# Reading a Nanobody Interface on Transcription Elongation Factor 1 Homolog

The site in this walk-through poses a mixed chemical problem. Part of it is a loop surface built from cysteines, a proline and a phenylalanine, which suits flat or greasy side chains. Beside that lie a histidine, a lysine and an arginine, and across from them a helix offers acidic and amide groups. A binder has to bury hydrophobic surface here without leaving the polar groups around it poorly matched.

The target is the transcription elongation factor 1 homolog from the green alga Chloropicon, a member of a family of small zinc-binding proteins that associate with RNA polymerase II. The binder is a nanobody, a single antibody domain that makes contact mainly through three loops, CDR1, CDR2 and CDR3. Residues are numbered sequentially along each chain.

Target sequence: MGKRKSSAPPPAKKKQPKVPTIFDCPFCQRKKSVTAELRHKTGTARIECRHCKAYYDCEINSLSEPIDVYSEWIDKCEQENEDYDE

Starting nanobody: QVQLVESGGGLVQPGGRLRLSCAASGFNIRLAYLQWYRQSPGTERELVAAINGGNGATDYGDSVKGRFTISRDNAKTTVYLEMNSLKPEDTATYYCSAYVLFEQYWGRGTQVTVSS

Here is the predicted structure of the unmutated complex.
């Protein structure tokens, strides 16, 4: 019983909007200047702007994607700025 | 409330020097991109210098490179522009600006006039 031999073609997959892997810098505002490097072997990531060199280091898991690292960076910036309210 | 207050402008002779200050409050300067812009009558506002408040990386407009220095003092929450070898064409209103989490804020400006 071989396994797996499908007698029907798989359904045509609609093209999904692409999840971004390059982002705008929260510091210098340069468009498409920020990329994340995810090191799954060590469970770490660095996201960095190529223009102003702003960066963020964090821990990741096997499900992490570049957008998750970017979102964490933005959240950290928001949290730290709230410490200066009034 | 984000606030940027410039000071240190004035009248100076060609070849002179001047130091502008921008007192910042209401945000974490280490998480901001701080800038000096200038504008002369009849021209568009132009970037003079910028500094990443966290890592200190700088950028300069071509017309001021080598003559102007941007810096910051995170303890005093202040950004500086040291202007040397001033020329009449440096005459302008100088504005402090900050990007904080994708929003841009402006001070009211300080006048620098370079004239004999």
């Amino acid at each position: 019983m071989g396994k797996r031999k499908s007698s029907a073609p798989p359904p045509a997959k609609k093209k999904q909007p692409k999840v971004p892997t390059i982002f705008d810098c929260p510091f210098c505002q340069r468009k498409k200047s920020v990329t994340a490097e995810l090191r799954h072997k060590t469970g770490t990531a660095r996201i960095e702007c190529r223009h102003c060199k702003a960066y963020y280091d964090c821990e990741i898991n096997s499900l992490s994607e570049p957008i998750d690292v970017y979102s964490e960076w933005i959240d950290k910036c928001e949290q730290e700025n709230e410490d200066y309210d009034e | 409330q984000v606030q940027l207050v410039e000071s240190g402008g004035g009248l100076v002779q060609p070849g002179g020097r001047l130091r502008l200050s921008c007192a910042a409050s209401g945000f974490n300067i280490r998480l901001a991109y701080l800038q000096w812009y200038r504008q002369s009558p009849g021209t568009e506002r132009e970037l003079v210098a910028a500094i990443n408040g966290g890592n200190g990386a700088t950028d300069y407009g071509d017309s001021v490179k080598g003559r102007f220095t941007i810096s910051r003092d995170n303890a005093k929450t202040t950004v500086y522009l040291e202007m040397n070898s001033l020329k009449p064409e440096d005459t302008a209103t100088y504005y402090c600006s900050a990007y904080v989490l994708f929003e841009q804020y402006w001070g009211r400006g300080t006048q620098v006039t370079v004239s004999s």

Every structure and every ranking here was computed rather than measured, so real binding could turn out differently.

In the starting model, CDR1 placed L31 against the target's C77 and E80, and Y33 against its F27, C28 and C52. The backbone of N28 hydrogen-bonded to N81, and its side chain lay near N81 and Y84. In CDR2, the side chains of N52 and N55 hydrogen-bonded to the target's backbone, at C52 for N52 and at C52 and K53 for N55. In CDR3, Y99 covered Q29, L101 sat against C77, E78 and N81, and F102 reached D24, C25, P26 and I74. Each mutant below is compared with the baseline, meaning the best-ranked design up to that point.

## 1. Y99G/F102L

Two CDR3 mutations came together. Y99 had rested on the target's Q29, and F102 had filled a patch formed by D24, C25, P26 and I74. Glycine has no side chain at all, while leucine is greasy but lacks an aromatic ring.

The double mutant ranked lower, and the baseline was kept. The model did not place it reliably, so its new contacts cannot be read. Both changes removed an aromatic ring from the interface, which may be the cause, but the pair cannot show which loss mattered more.

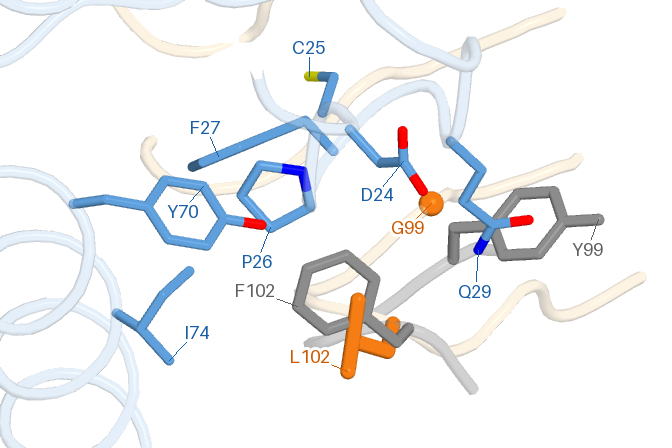
Close-up of Y99G/F102L, with the old side chains in gray, the new ones in orange and target residues D24, C25, P26, F27, Q29, Y70 and I74 in blue. Throughout, dashed lines are the polar contacts of just the one model drawn; some don't hold up in repeat predictions, and the text doesn't count them.

## 2. R30K

R30 sits in CDR1 at the rim of the interface, where it only grazed the target's F27. Lysine keeps the positive charge but swaps the broad, flat end of arginine for a single amine.

This mutant ranked about level with the baseline, which stayed in place. K30 made the same marginal contact with F27, while F102, elsewhere in the binder, lost its contact with C25. A residue this far out probably has little influence on the interface.

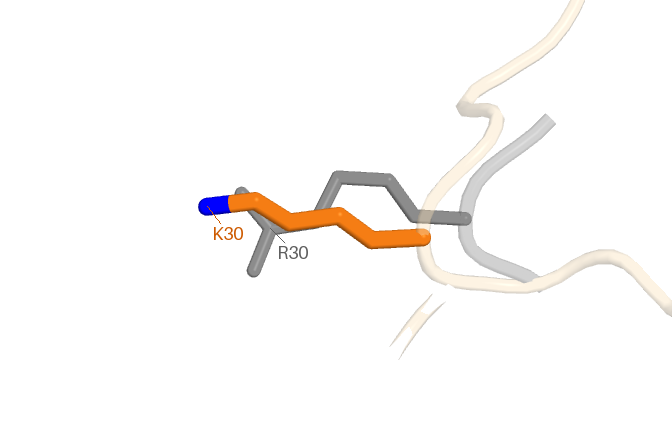
Close-up of R30K, where no target residue is close enough to be drawn.

## 3. F102I

Here F102 changed alone, from phenylalanine to isoleucine. The aromatic ring had been lying against the target's D24, C25, P26 and I74. Isoleucine is also hydrophobic, but it is smaller and not flat.

The mutant ranked lower, so F102 remained in the baseline. Once again no dependable placement came out of the model, and there are no new contacts to compare. The likely reason is that isoleucine is too small to replace the surface the ring had covered.

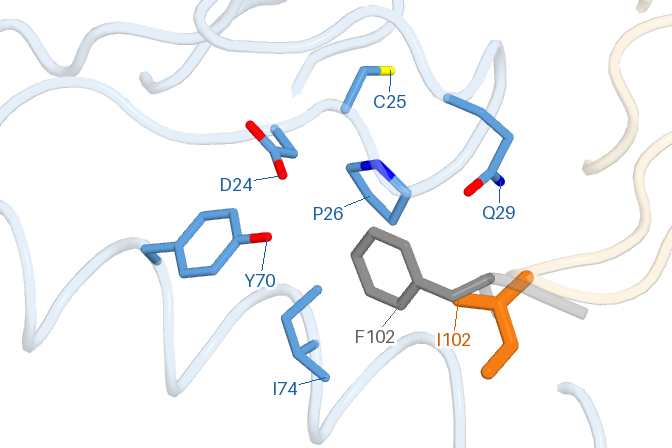
Close-up of F102I, with target residues D24, C25, P26, Q29, Y70 and I74 drawn.

## 4. Y99F

Y99 returned as a single mutation, this time to phenylalanine. The change removes the hydroxyl group and leaves the aromatic ring, which had covered the target's Q29.

There was no real difference in rank, and the baseline kept its tyrosine. F99 still lay against Q29. The hydroxyl therefore seems to contribute little here, in keeping with its absence from any listed hydrogen bond.

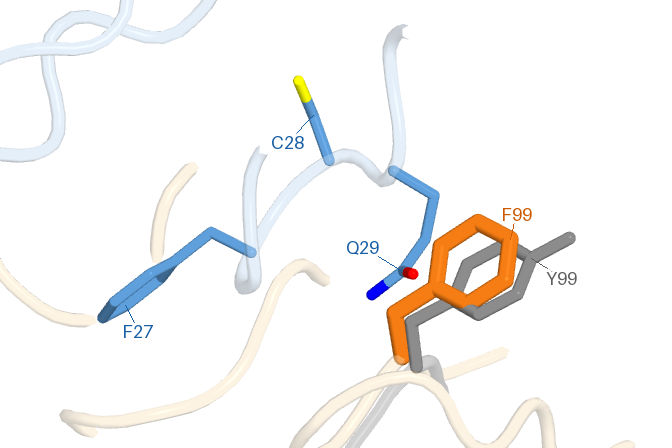
Close-up of Y99F, with target residues F27, C28 and Q29 drawn.

## 5. R30L

The rim position in CDR1 was mutated again, now from arginine to leucine. This removes the positive charge altogether and puts a greasy side chain where R30 had only brushed the target's F27.

The ranking was essentially unchanged, and R30 stayed in the baseline. L30 made the same slight contact with F27. Neither charge nor greasiness appears to matter much at a position with so little contact.

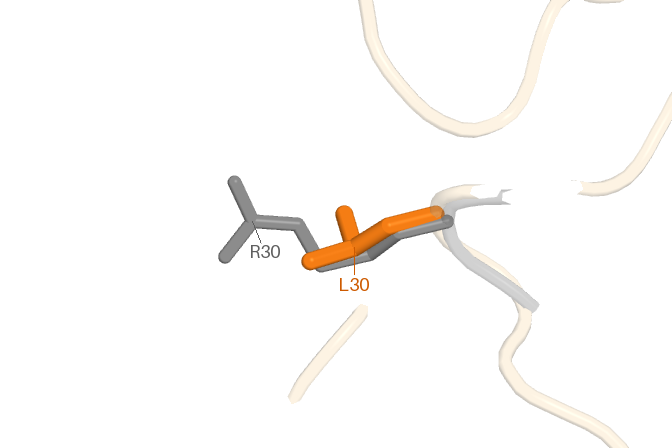
Close-up of R30L, where no target residue is close enough to be drawn.

## 6. Y33I

Y33, in CDR1, sat near the middle of the loop surface, touching the target's F27, C28 and C52. Isoleucine keeps some hydrophobic bulk but gives up both the aromatic ring and the hydroxyl.

This mutant ranked far lower, and the baseline was retained. The model offered no trustworthy pose for it. Losing the ring is the plausible cause, since a flat aromatic side chain suits a surface that includes a phenylalanine and two cysteines.

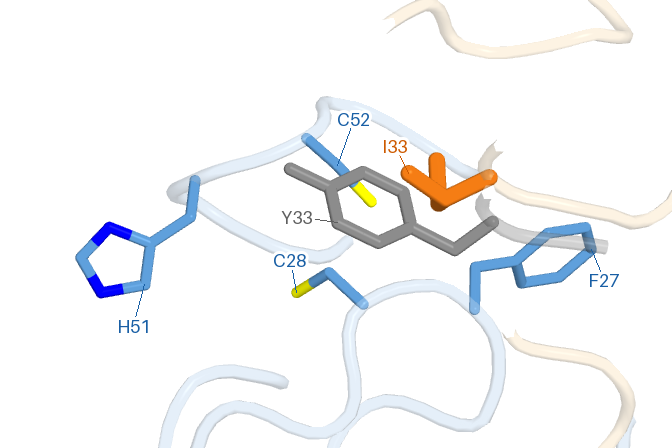
Close-up of Y33I, with target residues F27, C28, H51 and C52 drawn.

## 7. Y99W

At position 99 the tyrosine gave way to tryptophan, a larger aromatic side chain. The residue it replaced had been resting on the target's Q29.

The mutant ranked on a par with the baseline, which did not change. W99 kept the contact with Q29. Elsewhere, D59 gained a hydrogen bond to H51 and the backbone of L101 gained one to Q29, while F102 lost its contact with C25. Extra aromatic size brought no clear benefit, perhaps because the smaller ring already covered Q29.

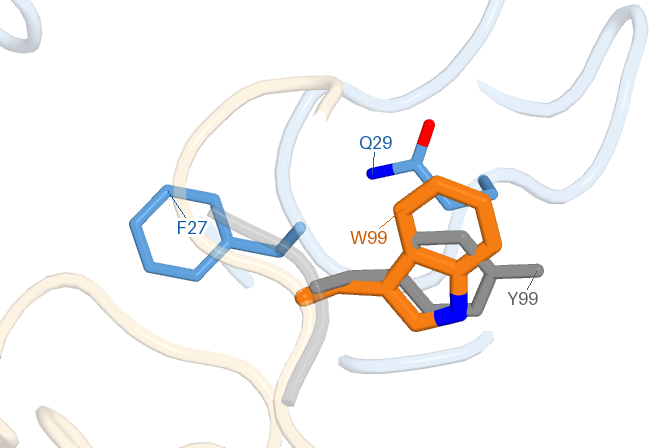
Close-up of Y99W, with target residues F27 and Q29 drawn.

## 8. F27H

The binder's own F27, at the start of CDR1, lay at the edge of the interface, just within reach of the target's N81 and Y84. Histidine is still a ring, but a smaller and more polar one.

Little changed in the ranking, and the baseline stood. H27 made the same faint contacts with N81 and Y84. With so little touching the target, the added polarity had few opportunities to help or harm.

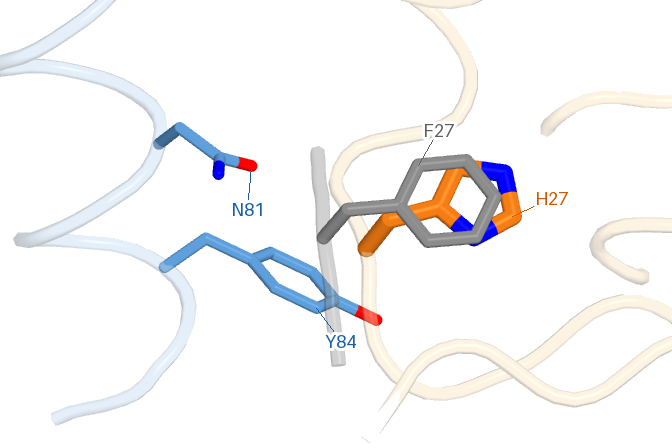
Close-up of F27H, with target residues N81 and Y84 drawn.

## 9. F27V

The same CDR1 position was then changed to valine, which is hydrophobic but much smaller than phenylalanine and has no ring. The old side chain had made only light contact with the target's N81 and Y84.

This mutant ranked higher and became the new baseline, so V27 was carried forward. V27 itself touched only Y84, and lightly. D59 gained a hydrogen bond to H51, while the backbone of N28 lost its bond to N81. These contacts do not settle why the ranking rose.

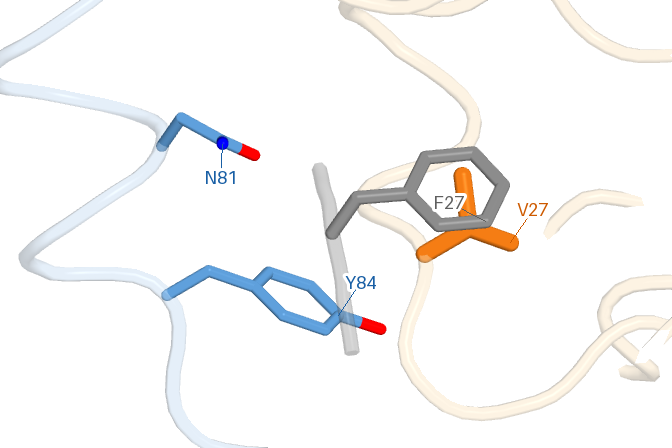
Close-up of F27V, with target residues N81 and Y84 drawn.

## 10. D59E/Y99F

Two mutations were combined, one in CDR2 and one in CDR3. D59 had been hydrogen-bonding to the target's H51, and glutamate keeps its negative charge on a longer side chain. Y99 had covered Q29, and phenylalanine again removes only the hydroxyl.

The pair ranked higher, and both E59 and F99 entered the baseline. E59 kept the hydrogen bond to H51 and added a salt bridge with the target's R30, while F99 touched C28 as well as Q29. The longer acid reaching a positive charge is an appealing explanation, and Y99F alone had made little difference in an earlier background. Even so, D59E was never tried by itself, so the gain belongs to the pair.

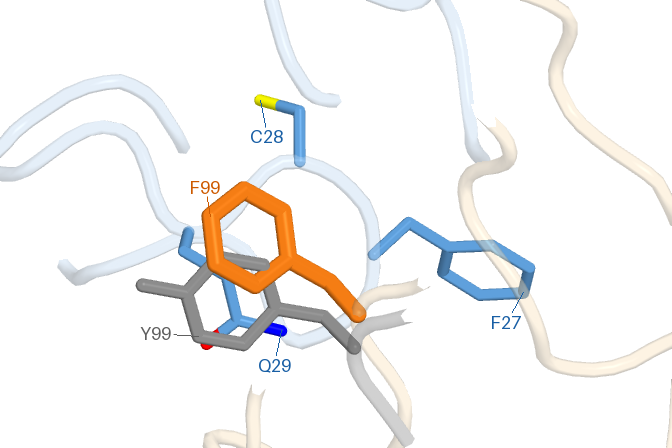
Close-up of Y99F from the double mutant, with target residues F27, C28 and Q29 drawn.

## 11. E59T

E59 was now bonded to the target's R30 through a salt bridge and to H51 through a hydrogen bond. Threonine is shorter and carries no charge.

The mutant ranked far lower, and E59 stayed in the baseline. T59 had no lasting contact with the target, and the backbone of G26 also lost a hydrogen bond to E86. The loss of a negative charge facing R30 probably explains much of the drop.

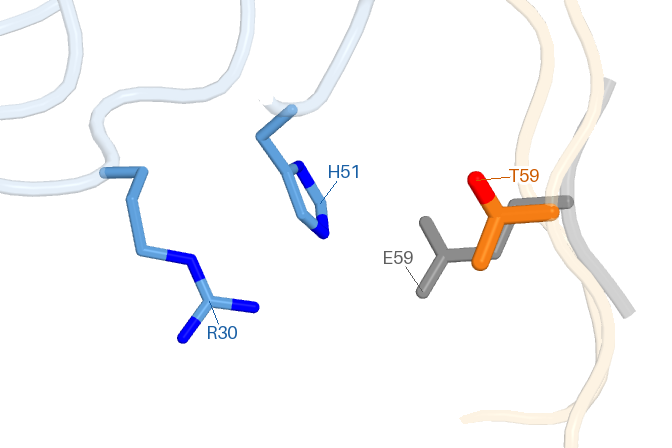
Close-up of E59T, with target residues R30 and H51 drawn.

## 12. L31S

L31, in CDR1, lay against the target's helix, touching C77, E80 and N81. Serine is small and polar, so this mutation exchanged greasy bulk for a hydroxyl group.

It ranked far lower, leaving the baseline as it was. S31 did form a hydrogen bond to E80, but its contacts with C77 and N81 were gone. Backbone hydrogen bonds from G26 to E86 and from V27 to Y84 disappeared too, as did the contact between L101 and N81. One new hydrogen bond apparently did not repay the lost hydrophobic contact.

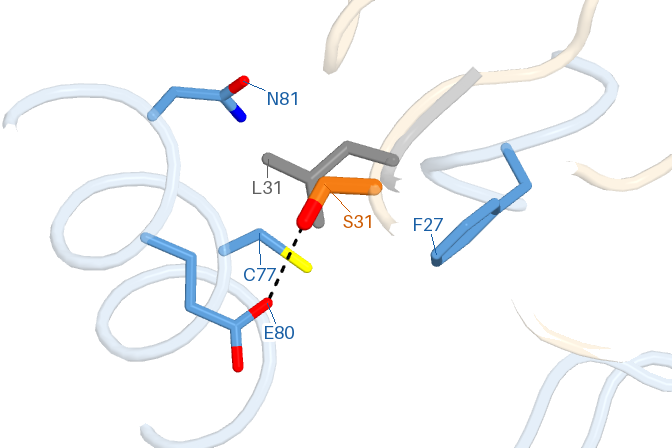
Close-up of L31S, with target residues F27, C77, E80 and N81 drawn.

## 13. L31Q

Glutamine was the next replacement for L31. It is closer to leucine in size than serine is, but it ends in a polar amide. The leucine had been in contact with C77, E80 and N81 on the target.

The mutant ranked lower, and L31 was kept. Q31 touched only E80, and the hydrogen bond from G26's backbone to E86 and the L101 contact with N81 were both lost. Restoring some size did not make up for the polarity, which suggests that this spot favors a greasy side chain.

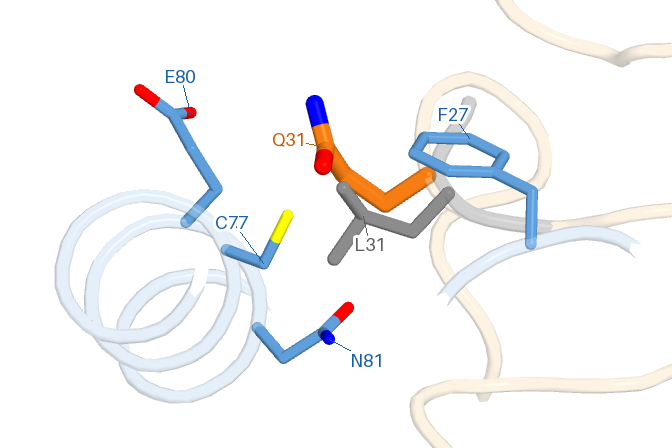
Close-up of L31Q, with target residues F27, C77, E80 and N81 drawn.

## 14. Y33F

Y33 was changed to phenylalanine, which keeps the ring and loses the hydroxyl. The tyrosine had been touching the target's F27, C28 and C52.

This mutant ranked lower, and the baseline kept Y33. F33 touched the same three residues, so the listed contacts do not account for the drop. The missing hydroxyl is the only chemical difference and may be useful here, though no hydrogen bond to the target was listed for it.

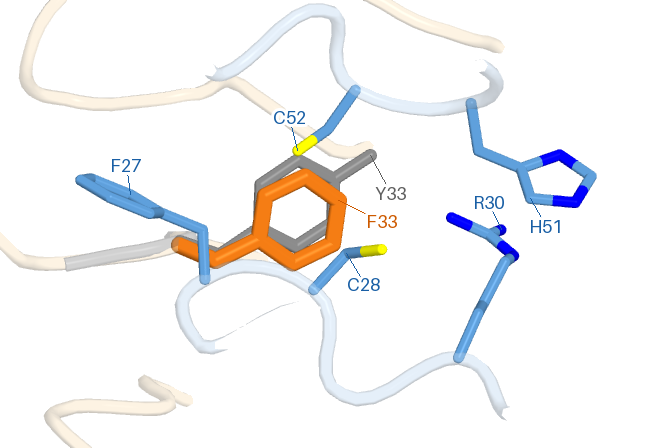
Close-up of Y33F, with target residues F27, C28, R30, H51 and C52 drawn.

## 15. A57V

A57, in CDR2, came only marginally close to the target's C52. Valine is also hydrophobic but larger, so the mutation added bulk without adding charge or polarity.

The mutant ranked higher, and V57 joined the baseline. The new side chain settled against both C52 and K53, although the hydrogen bond from G26's backbone to E86 was lost. The added hydrophobic contact is the likely source of the gain.

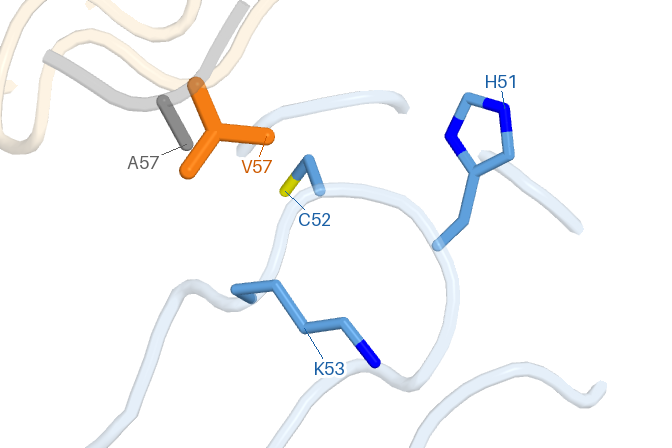
Close-up of A57V, with target residues H51, C52 and K53 drawn.

## 16. E59Y/F102L

This mutant changed CDR2 and CDR3 together. E59 had held its salt bridge with the target's R30 and lain against H51, while F102 had covered C25, P26, Q29 and I74. Tyrosine brings a ring but no negative charge, and leucine brings greasy bulk but no ring.

The pair ranked far lower, so neither mutation was carried forward. Y59 only skimmed R30, and L102 had just a marginal contact with Q29. Losing the charge and the ring could each have contributed, and this mutant cannot separate them.

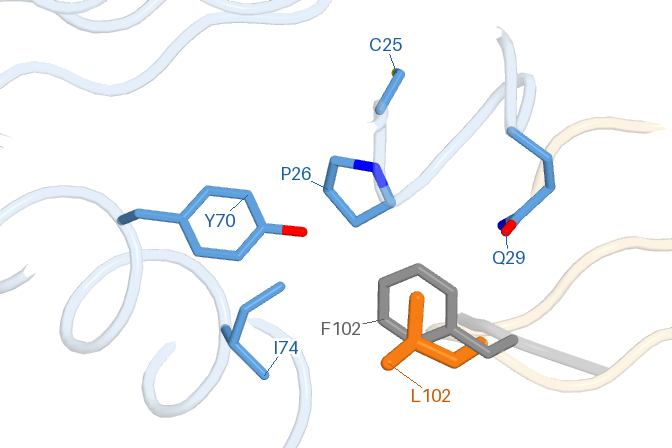
Close-up of F102L from the double mutant, with target residues C25, P26, Q29, Y70 and I74 drawn.

## 17. V100R

V100, in CDR3, had slight contact with the target's N81. Arginine is far longer and positively charged, and acidic residues E78 and E80 lie on the same helix.

The mutant ranked lower, and V100 remained in the baseline. R100 gained a fuller contact with N81, but no salt bridge was listed, and L31 lost its contacts with C77 and N81. The bulky, charged side chain may have cost more at its neighbor than it gained for itself.

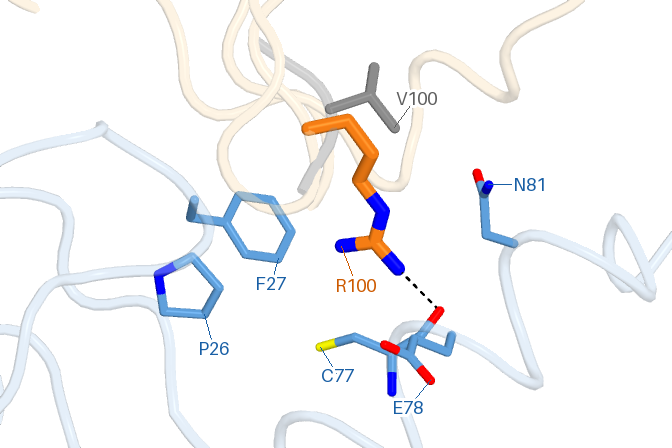
Close-up of V100R, with target residues P26, F27, C77, E78 and N81 drawn.

## 18. F99Y

This mutation restored the hydroxyl at position 99 by changing phenylalanine back to tyrosine. F99 had been covering the target's C28 and Q29.

The ranking barely moved, and the baseline kept F99. Y99 still touched Q29 but no longer C28. As in the earlier background, the hydroxyl seemed to matter little as long as an aromatic ring was present.

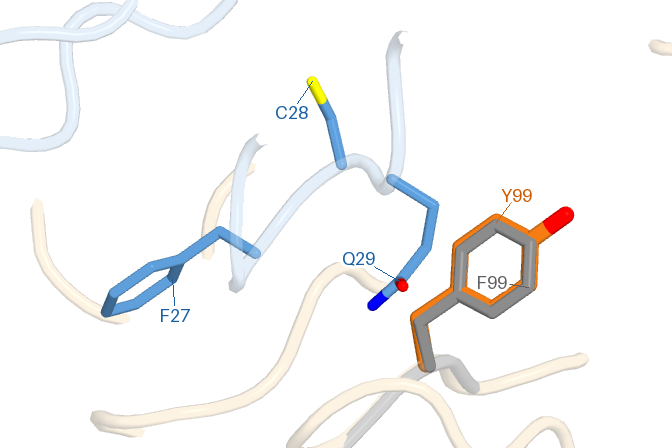
Close-up of F99Y, with target residues F27, C28 and Q29 drawn.

## The final design

The overall best was the A57V mutant, which carries F27V, A57V, D59E and Y99F relative to the start. It ranked far higher than the starting nanobody, and its predicted interface is held with moderate confidence.

Final nanobody: QVQLVESGGGLVQPGGRLRLSCAASGVNIRLAYLQWYRQSPGTERELVAAINGGNGVTEYGDSVKGRFTISRDNAKTTVYLEMNSLKPEDTATYYCSAFVLFEQYWGRGTQVTVSS

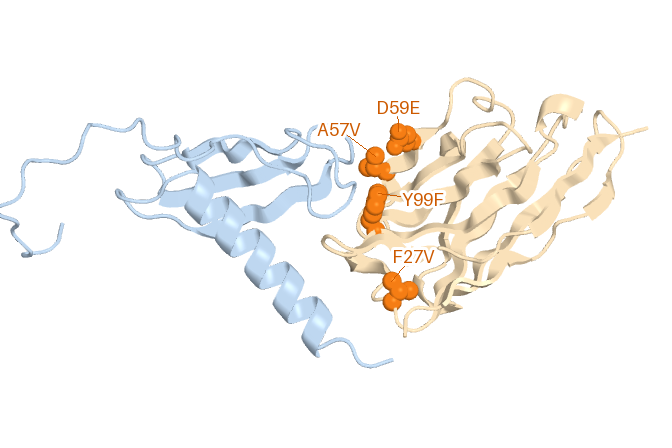
The whole final complex, with the target in pale blue, the binder in pale orange and the side chains that differ from the start as orange spheres.

## What this target wants from a binder

The predictions favor a hydrophobic core with a well-placed negative charge beside it. Against the target's helix, position 31 calls for a greasy side chain such as leucine, since both polar replacements ranked lower. L101 shares that surface, touching C77, E78 and N81, but it was never mutated.

On the cysteine-rich loops, position 33 favors tyrosine: losing only the hydroxyl lowered the ranking, and losing the ring as well lowered it greatly. Position 102 favors phenylalanine over isoleucine. Leucine also fared poorly there, but only alongside other mutations. Position 99 accepts phenylalanine, tyrosine or tryptophan about equally. Glycine was tried there only in a losing pair, so the case against it is weaker.

In CDR2, position 59 favors an acid that can face the target's R30 and H51. Replacing glutamate with threonine was very costly, though the advantage of glutamate over aspartate rests on a paired mutation. Position 57 benefits from modest hydrophobic bulk against C52 and K53. N52 and N55 stayed in contact with the loops throughout the accepted designs, but they were not tested.

The edges are more forgiving. Position 30 tolerated arginine, lysine and leucine alike, and position 27 favored valine for reasons the contacts leave open. The things to avoid are polar side chains at 31, loss of the ring at 33 or 102, loss of the acid at 59, and a long, charged side chain at 100, where it may disturb L31.